# Tuning a nanobody against a Novosphingobium DUF4286 protein

The target is a DUF4286 family protein from an unclassified Novosphingobium: MGKFLMVVTSSAREGRDADFNAWYDGTHLNEICALPGVTAGRRFDAIPVTPHPQPAPYLAIYEIEAEDPASVLAEMMRRSEAGEMSMSDAVDAENAKIWMYRQH

The starting binder is a 119-residue nanobody: QLQLVESGGGLVQPGGSLRLSCEASGFAKVRENWYWYRQAPGKQRELVAFITKGDRIAYADSVKGRFTISRDNAKNTVYLQMNSLRPEDTAIYYCVTLDKKDGIVTSYWGKGTPVTVSS

This is the structural model for those sequences.
């Protein structure tokens, strides 16, 4: 068992932030946190307090305890492709990015 | 602190029925989604059924028509009624729920209850 973070940056389509956030907070965050290996999740908004641009306005951080964190990502993708996770048309999918970090 | 305790597992013949229960205990009543997972020997954990806090229900294709999820909010308990059991339903069954506090969603898993379907 190891400890990891899955880090997600995302954007809403123009004019759709309210729908995006309602879906994320009401449904999506819960669905990710119910995946085997995901123990917690929380969301953050970008703030312009450093000289470097954030990649997107919204950040989600998920804590993971797993033997292989790639299996958590694979199950998330499988559910998404199988229509087993709720999706929102408010998401700018091309700007969504996912990273994985191991606890040092 | 939430604790989830599954019960109702056991040995049953093919075609038989079992009712699993999962009781949440602790200081806070859980008002989030509930999930049943199972894990057969040597396999990954698989989602079996869920019920949302808004009472939306879904099932894995492999159990549709045979399994029914329900809950009793007064008892902080979720149930899985399993009918027409088959050998391939043999697994450890886990209940899962979420807790939302201070903007953080945390998942809680029960210890599991074993179900064996065999002649």
């Amino acid at each position: 068992m190891g400890k990891f973070l899955m880090v997600v940056t995302s954007s809403a389509r123009e004019g759709r932030d309210a729908d995006f956030n309602a879906w994320y907070d009401g449904t999506h965050l819960n669905e990710i946190c119910a995946l085997p290996g995901v123990t917690a999740g929380r969301r953050f908004d970008a703030i312009p307090v450093t000289p470097h641009p954030q990649p997107a306005p919204y950040l989600a951080i998920y804590e993971i305890e797993a033997e292989d964190p790639a299996s958590v990502l694979a199950e998330m993708m499988r559910r998404s492709e199988a229509g087993e996770m709720s999706m929102s048309d408010a998401v700018d999918a091309e700007n969504a990015k996912i990273w994985m970090y191991r606890q040092h | 602190q939430l604790q989830l305790v599954e019960s109702g597992g056991g040995l049953v013949q093919p075609g038989g029925s079992l009712r699993l229960s999962c009781e949440a205990s602790g200081f806070a009543k859980v008002r989030e989604n509930w999930y049943w997972y199972r894990q057969a020997p040597g396999k990954q954990r698989e989602l079996v059924a869920f019920i949302t806090k808004g009472d939306r229900i879904a099932y894995a294709d492999s159990v549709k028509g045979r399994f029914t999820i329900s809950r009793d909010n007064a008892k902080n308990t979720v149930y899985l009624q399993m009918n027409s059991l088959r050998p391939e339903d043999t697994a450890i069954y886990y209940c899962v729920t979420l807790d939302k506090k201070d903007g953080i969603v945390t998942s809680y898993w029960g210890k599991g209850t074993p179900v064996t379907v065999s002649s």

The site centers on a target helix that includes D25, L29, N30, C33 and A34, followed by a loop through P36 and a strand from T39 to R42. The nanobody lays CDR3 along the helix and strand, while its framework residues Y37, R45 and W109 gather around target P36. Numbering runs sequentially along each chain and follows no antibody scheme.

Every structure and every effect on binding here is computed, not measured.

## 1. N33D/S107P

Problem: Binder N33, in CDR1, only grazes target N30. Binder S107, in CDR3, hydrogen-bonds to the target backbone at C33, V38 and T39. Does N33D/S107P improve complementarity at the interface?

Solution: Yes, predicted binding improves, and this variant becomes the current lead. D33 hydrogen-bonds to target N30, P107 rests against target C33 and T39, and binder R56 gains a salt bridge to target E31. Proline may stiffen CDR3 in a shape that fits, although either mutation could account for the gain.

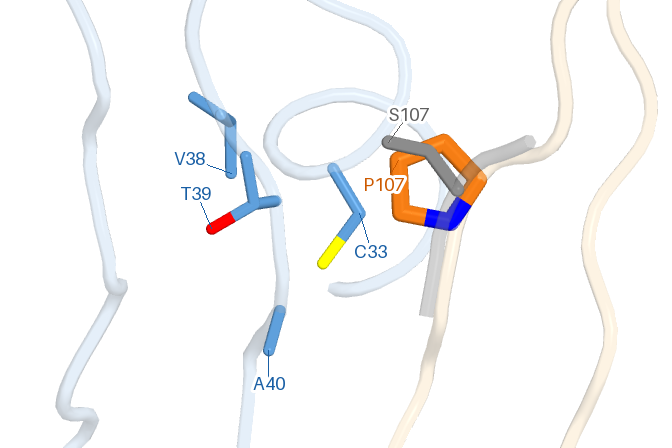
S107P beside target C33, V38, T39 and A40, with the old side chain in gray, the new one in orange and target residues in blue. In every panel, a dashed line is a polar contact in that particular model; the description keeps to bonds found in a majority of the models.

## 2. Y35Q/L98H

Problem: Binder Y35, in CDR1, leans on target A34, and L98, in CDR3, covers target N30 and C33. So if I introduce Y35Q/L98H, does binding go down?

Solution: Yes, it is predicted to drop steeply. Q35 hardly reaches the helix. H98 contacts target N30, C33 and A34 and adds backbone hydrogen bonds, while binder T52 meets target T27. Polar groups may be poor replacements for hydrophobic cover here, but the two mutations are not separated.

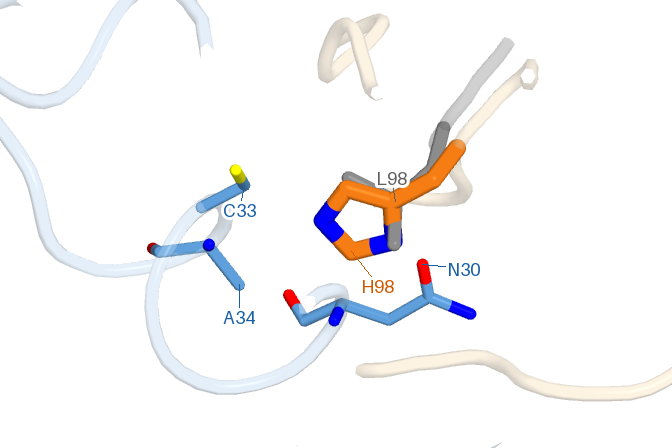
L98H with target N30, C33 and A34.

## 3. G103T/P107L

Problem: In CDR3, G103 skims target G41 and R42, while P107 sits against target C33 and T39. Which direction does affinity move with G103T/P107L?

Solution: Sharply downward, in the prediction. The nanobody cannot be placed reliably on the target, so there are no new contacts to interpret. Leucine may be too bulky, or the loop may need its flexible glycine.

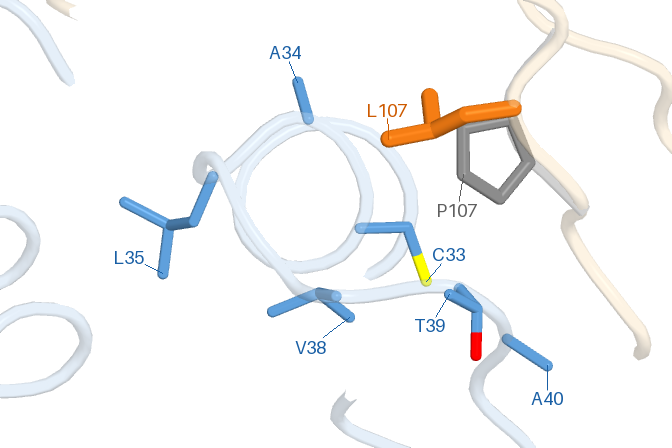
P107L with target C33, A34, V38 and T39.

## 4. P107Q

Problem: Binder P107, which touches target C33 and T39, now changes alone. Relative to the current lead, would P107Q be expected to raise or lower binding?

Solution: Lower it, most likely by a lot. Yet Q107 hydrogen-bonds to the target backbone at C33, A34, L35, V38 and T39, and binder L98 reaches target A34. Those bonds may not repay the cost of stripping water from an amide and giving up proline's rigidity.

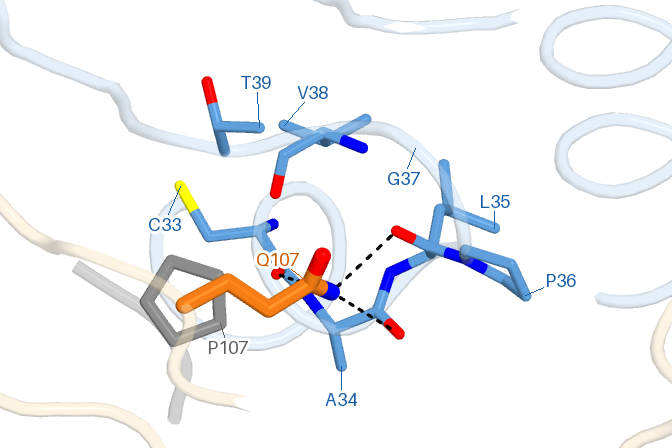
P107Q alongside the target stretch from C33 to T39.

## 5. A28E

Problem: Binder A28 lies in CDR1 and has no consistent contact with the target. Verdict on A28E?

Solution: Beneficial for predicted binding, so it joins the current lead. E28 also lacks a lasting contact. Elsewhere, binder R56 hydrogen-bonds to the backbone of target M85, and binder L98 and V105 pick up target A34 and N30, respectively. The effect is presumably indirect, and the contacts do not show how it arises.

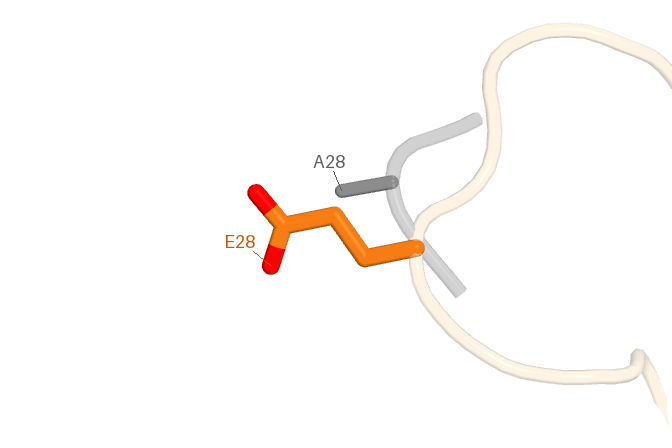
A28E, with no target residue near enough to draw.

## 6. L98F

Problem: Binder L98 now lies across target N30, C33 and A34. Does L98F improve complementarity with this helix?

Solution: Yes, modelled binding improves, and F98 is carried forward. It touches the same residues, while binder R56 loses its bond to target M85. The broader, stiffer ring probably covers this face of the helix more fully than leucine does.

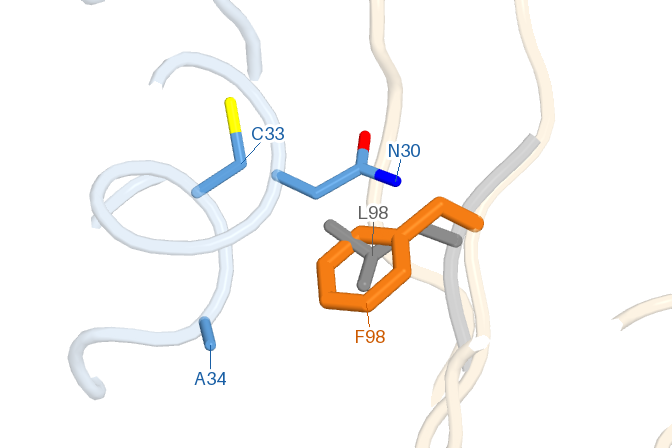
L98F with target N30, C33 and A34.

## 7. G103D

Problem: Binder G103 makes only glancing contact with target G41 and R42. So if I introduce G103D, does binding go down?

Solution: No, predicted binding holds about steady, and the current lead keeps glycine. D103 remains just as peripheral, forming no salt bridge with target R42, though binder K53 settles against target G26. Glycine therefore seems dispensable here, which casts more suspicion on P107L in variant 3.

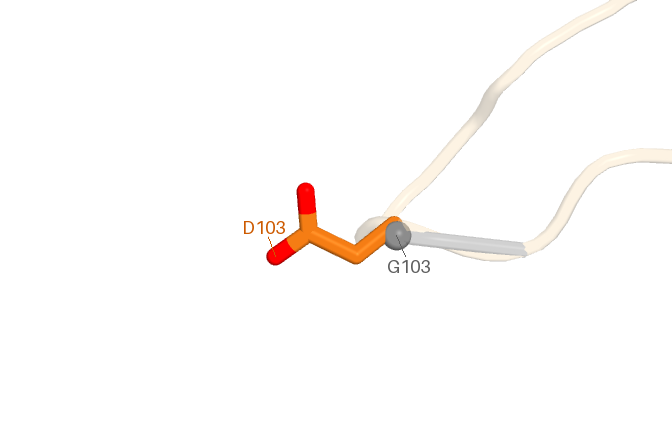
G103D, with no target residue within drawing range.

## 8. F98Q

Problem: The ring of binder F98 spans target N30, C33 and A34. Which way does affinity move with F98Q?

Solution: Far downward, as computed. Q98 touches target N30 and bonds to its backbone, but lets go of C33 and A34. Binder K100 gains a hydrogen bond to the backbone of target D25, while binder K53 loses one to target G26. The lost hydrophobic cover is the likely cost.

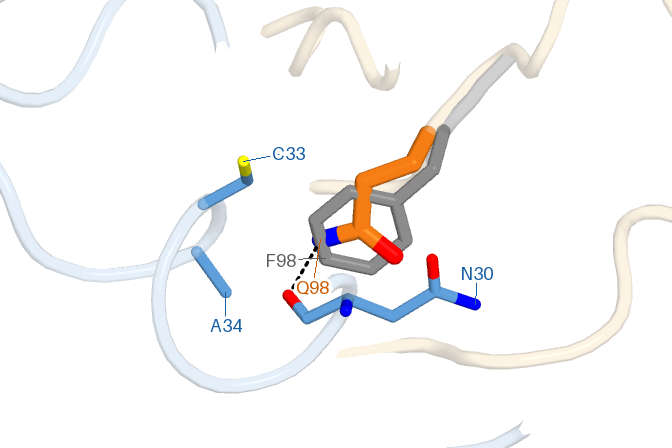
F98Q with target N30, C33 and A34.

## 9. Y35K

Problem: Binder Y35 rests on target A34. Compared with the current lead, would Y35K be expected to raise or lower binding?

Solution: Lower it, most likely by a wide margin. K35 lies against target E31 instead. Binder Y37 and W109 now touch target A34, but Y37 loses its bond to that residue's backbone and its contact with target P36. Binder L47 parts from target R79, and binder E46 comes near the similarly charged target E84. Tyrosine may help seat the whole framework face.

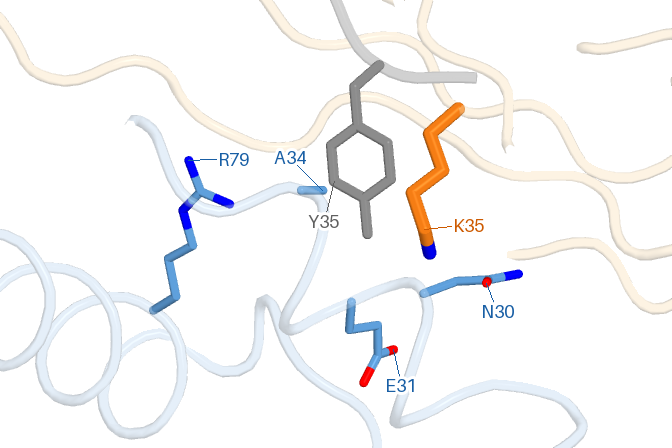
Y35K with target N30, E31, A34 and R79.

## 10. Y35R

Problem: Arginine is a different positively charged replacement for binder Y35, the ring lying on target A34. Verdict on Y35R?

Solution: Strongly detrimental, in the prediction. R35 forms a salt bridge with target E31 and a hydrogen bond with target T27, but binder Y37 and L47 lose the same contacts as with lysine. Pairing charges apparently cannot make up for disturbing the surrounding fit.

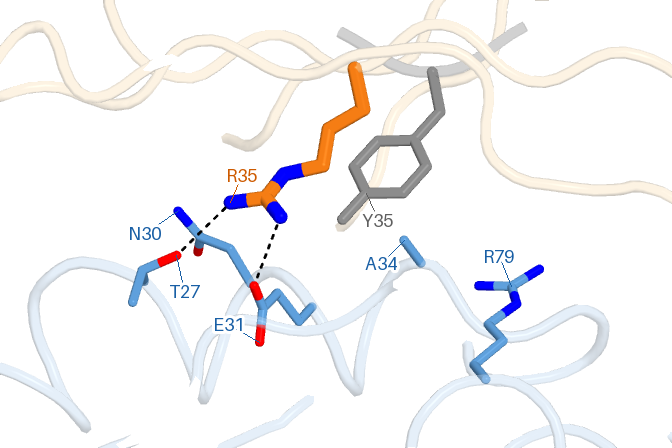
Y35R with target T27, N30, E31, A34 and R79.

## 11. F98S/V105T

Problem: Binder F98 covers target N30, C33 and A34. Its CDR3 partner V105 touches target L29, N30 and C33 and pairs backbones with target G41. Does F98S/V105T improve complementarity?

Solution: No, predicted binding worsens greatly. S98 scarcely reaches the helix, and T105 loses target N30 while keeping its other contacts. A new salt bridge from binder K100 to target D25 does not compensate. Losing the ring could be enough, given variant 8, so the effect of threonine remains unknown.

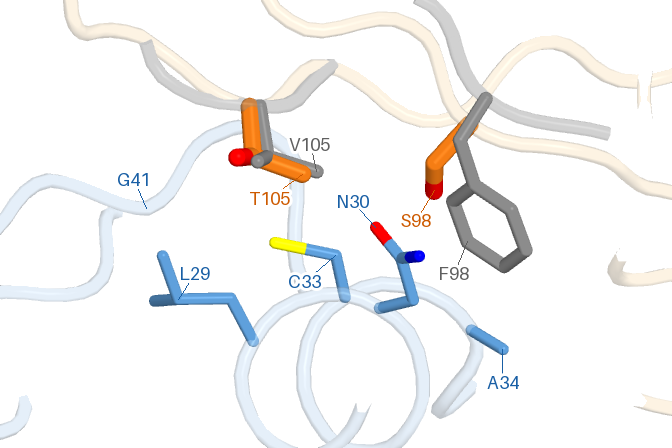
F98S/V105T with target L29, N30, C33, A34 and G41.

## 12. I104Y/T106S

Problem: In CDR3, I104 leans on target R42 and T106 brushes target T39. So if I introduce I104Y/T106S, does binding go down?

Solution: Yes, modelled binding drops, though less than in the previous variant. Y104 still meets target R42, S106 grazes target T39 and A40, and the backbone of binder D102 gains a bond to target R42. These contacts do not explain the loss. Both original residues are beta-branched, which may help hold CDR3 extended beside the target strand.

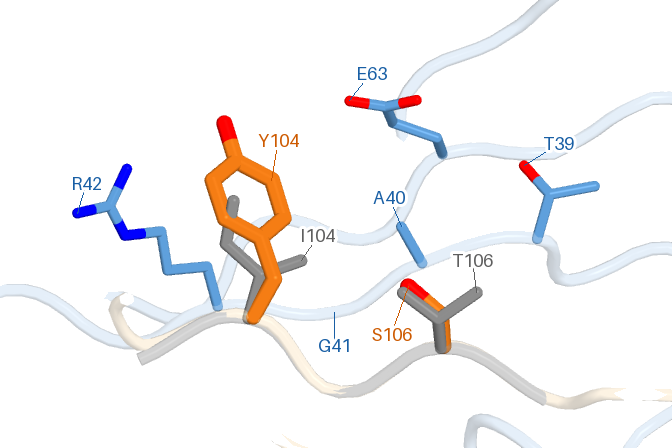
I104Y/T106S with target T39, A40, G41 and R42.

## 13. F50Y

Problem: Binder F50, in CDR2, lies against E84 in a target loop. Which direction does affinity move with F50Y?

Solution: Steeply downward, according to the prediction. Y50 only skims target E84 and M85, and binder K53 loses its bond to target G26. There may be no room for the added hydroxyl unless the ring shifts away.

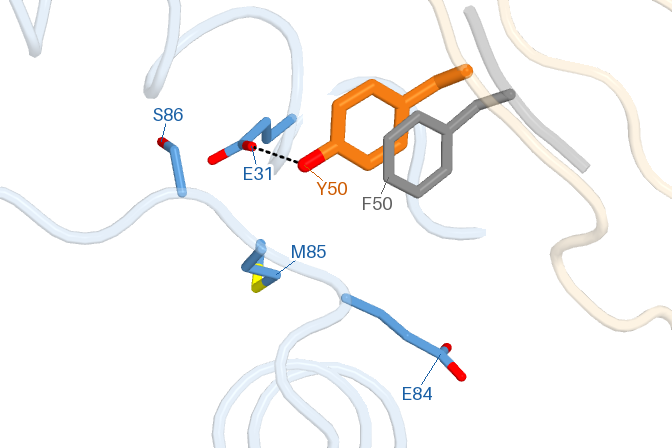
F50Y with target E31, E84, M85 and S86.

## 14. F50L/D102L

Problem: Binder F50 contacts target E84, while D102, in CDR3, is just within reach of target R42. Relative to the current lead, should F50L/D102L raise or lower binding?

Solution: It is expected to lower it a great deal. Neither leucine holds a stable contact, and binder L47 separates from target R79. Leucine may be too short to stand in for F50, though D102L could share the blame.

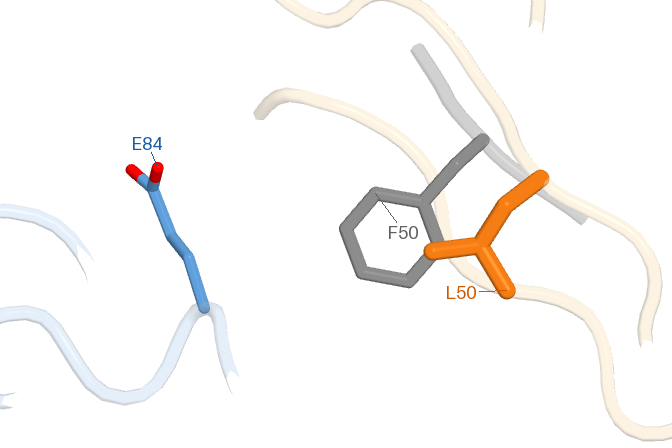
F50L with target E84.

## 15. F98L/P107S

Problem: Binder F98 sits on target N30, C33 and A34, and binder P107 on target C33 and T39. Both return to their starting identities. Verdict on F98L/P107S?

Solution: Highly detrimental to predicted binding. L98 keeps the same partners, and S107 bonds to the target backbone at V38 and T39. Binder F50 loses target E84, and binder K53 its bond to target G26. This drop exceeds the gain from L98F, suggesting that proline matters too.

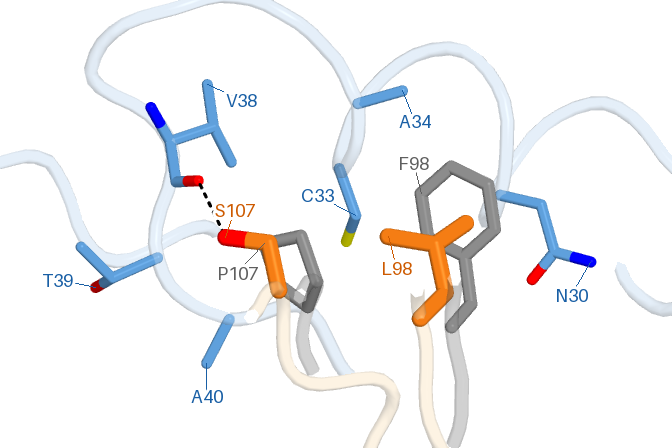
F98L/P107S with target N30, C33, A34, V38 and T39.

## 16. R56H/F98M

Problem: Binder R56, in CDR2, forms a salt bridge with target E31 and touches target S86. Binder F98 covers target N30, C33 and A34. Does R56H/F98M improve complementarity?

Solution: No, computed binding is much weaker. M98 retains the helix contacts, but H56 has no lasting partner and binder K53 loses its bond to target G26. The missing salt bridge and methionine's flexibility may both contribute.

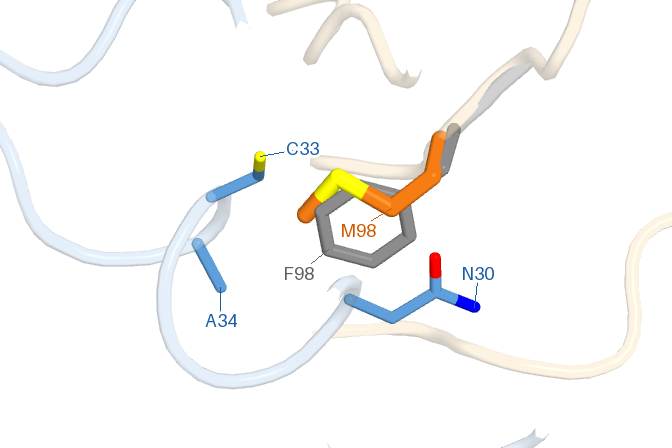
F98M with target N30, C33 and A34.

## What this target wants from a binder

The best design is variant 6, which carries A28E/N33D/L98F/S107P and is predicted to bind far better than the start, with a confidently modelled interface.

Its sequence is: QLQLVESGGGLVQPGGSLRLSCEASGFEKVREDWYWYRQAPGKQRELVAFITKGDRIAYADSVKGRFTISRDNAKNTVYLQMNSLRPEDTAIYYCVTFDKKDGIVTPYWGKGTPVTVSS

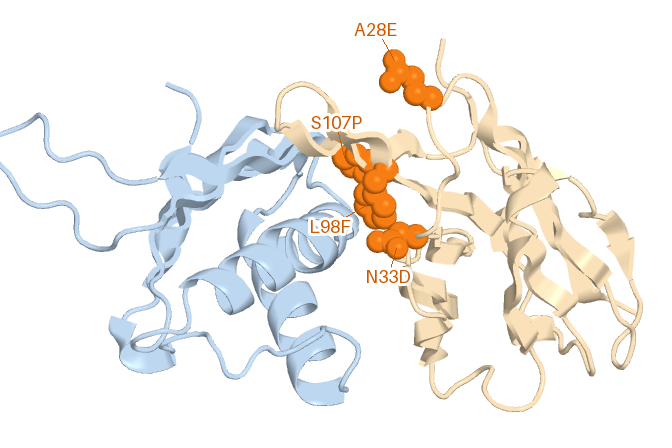
The final complex, with the target in pale blue, the binder in pale orange and side chains that differ from the start as orange spheres.

The predictions favor hydrophobic rings around target N30, C33 and A34: phenylalanine at binder position 98, tyrosine at 35 and a compact proline at 107. Binder V105 links the target's helix and strand, I104 lies on target R42, and framework Y37 and W109 cover target P36. Beside target E84, phenylalanine is preferred at binder position 50, where even an added hydroxyl is costly.

Around this core, the favored design pairs binder R56 with target E31 and binder D33 with target N30, though neither position is tested alone. Glutamate at binder position 28 helps predicted binding without a steady contact, and position 103 tolerates aspartate.

The predictions argue against positive charges at binder position 35 and against polar replacements for F98 or P107. At this site, new hydrogen bonds and salt bridges repeatedly fail to make up for the loss of a well-fitted ring.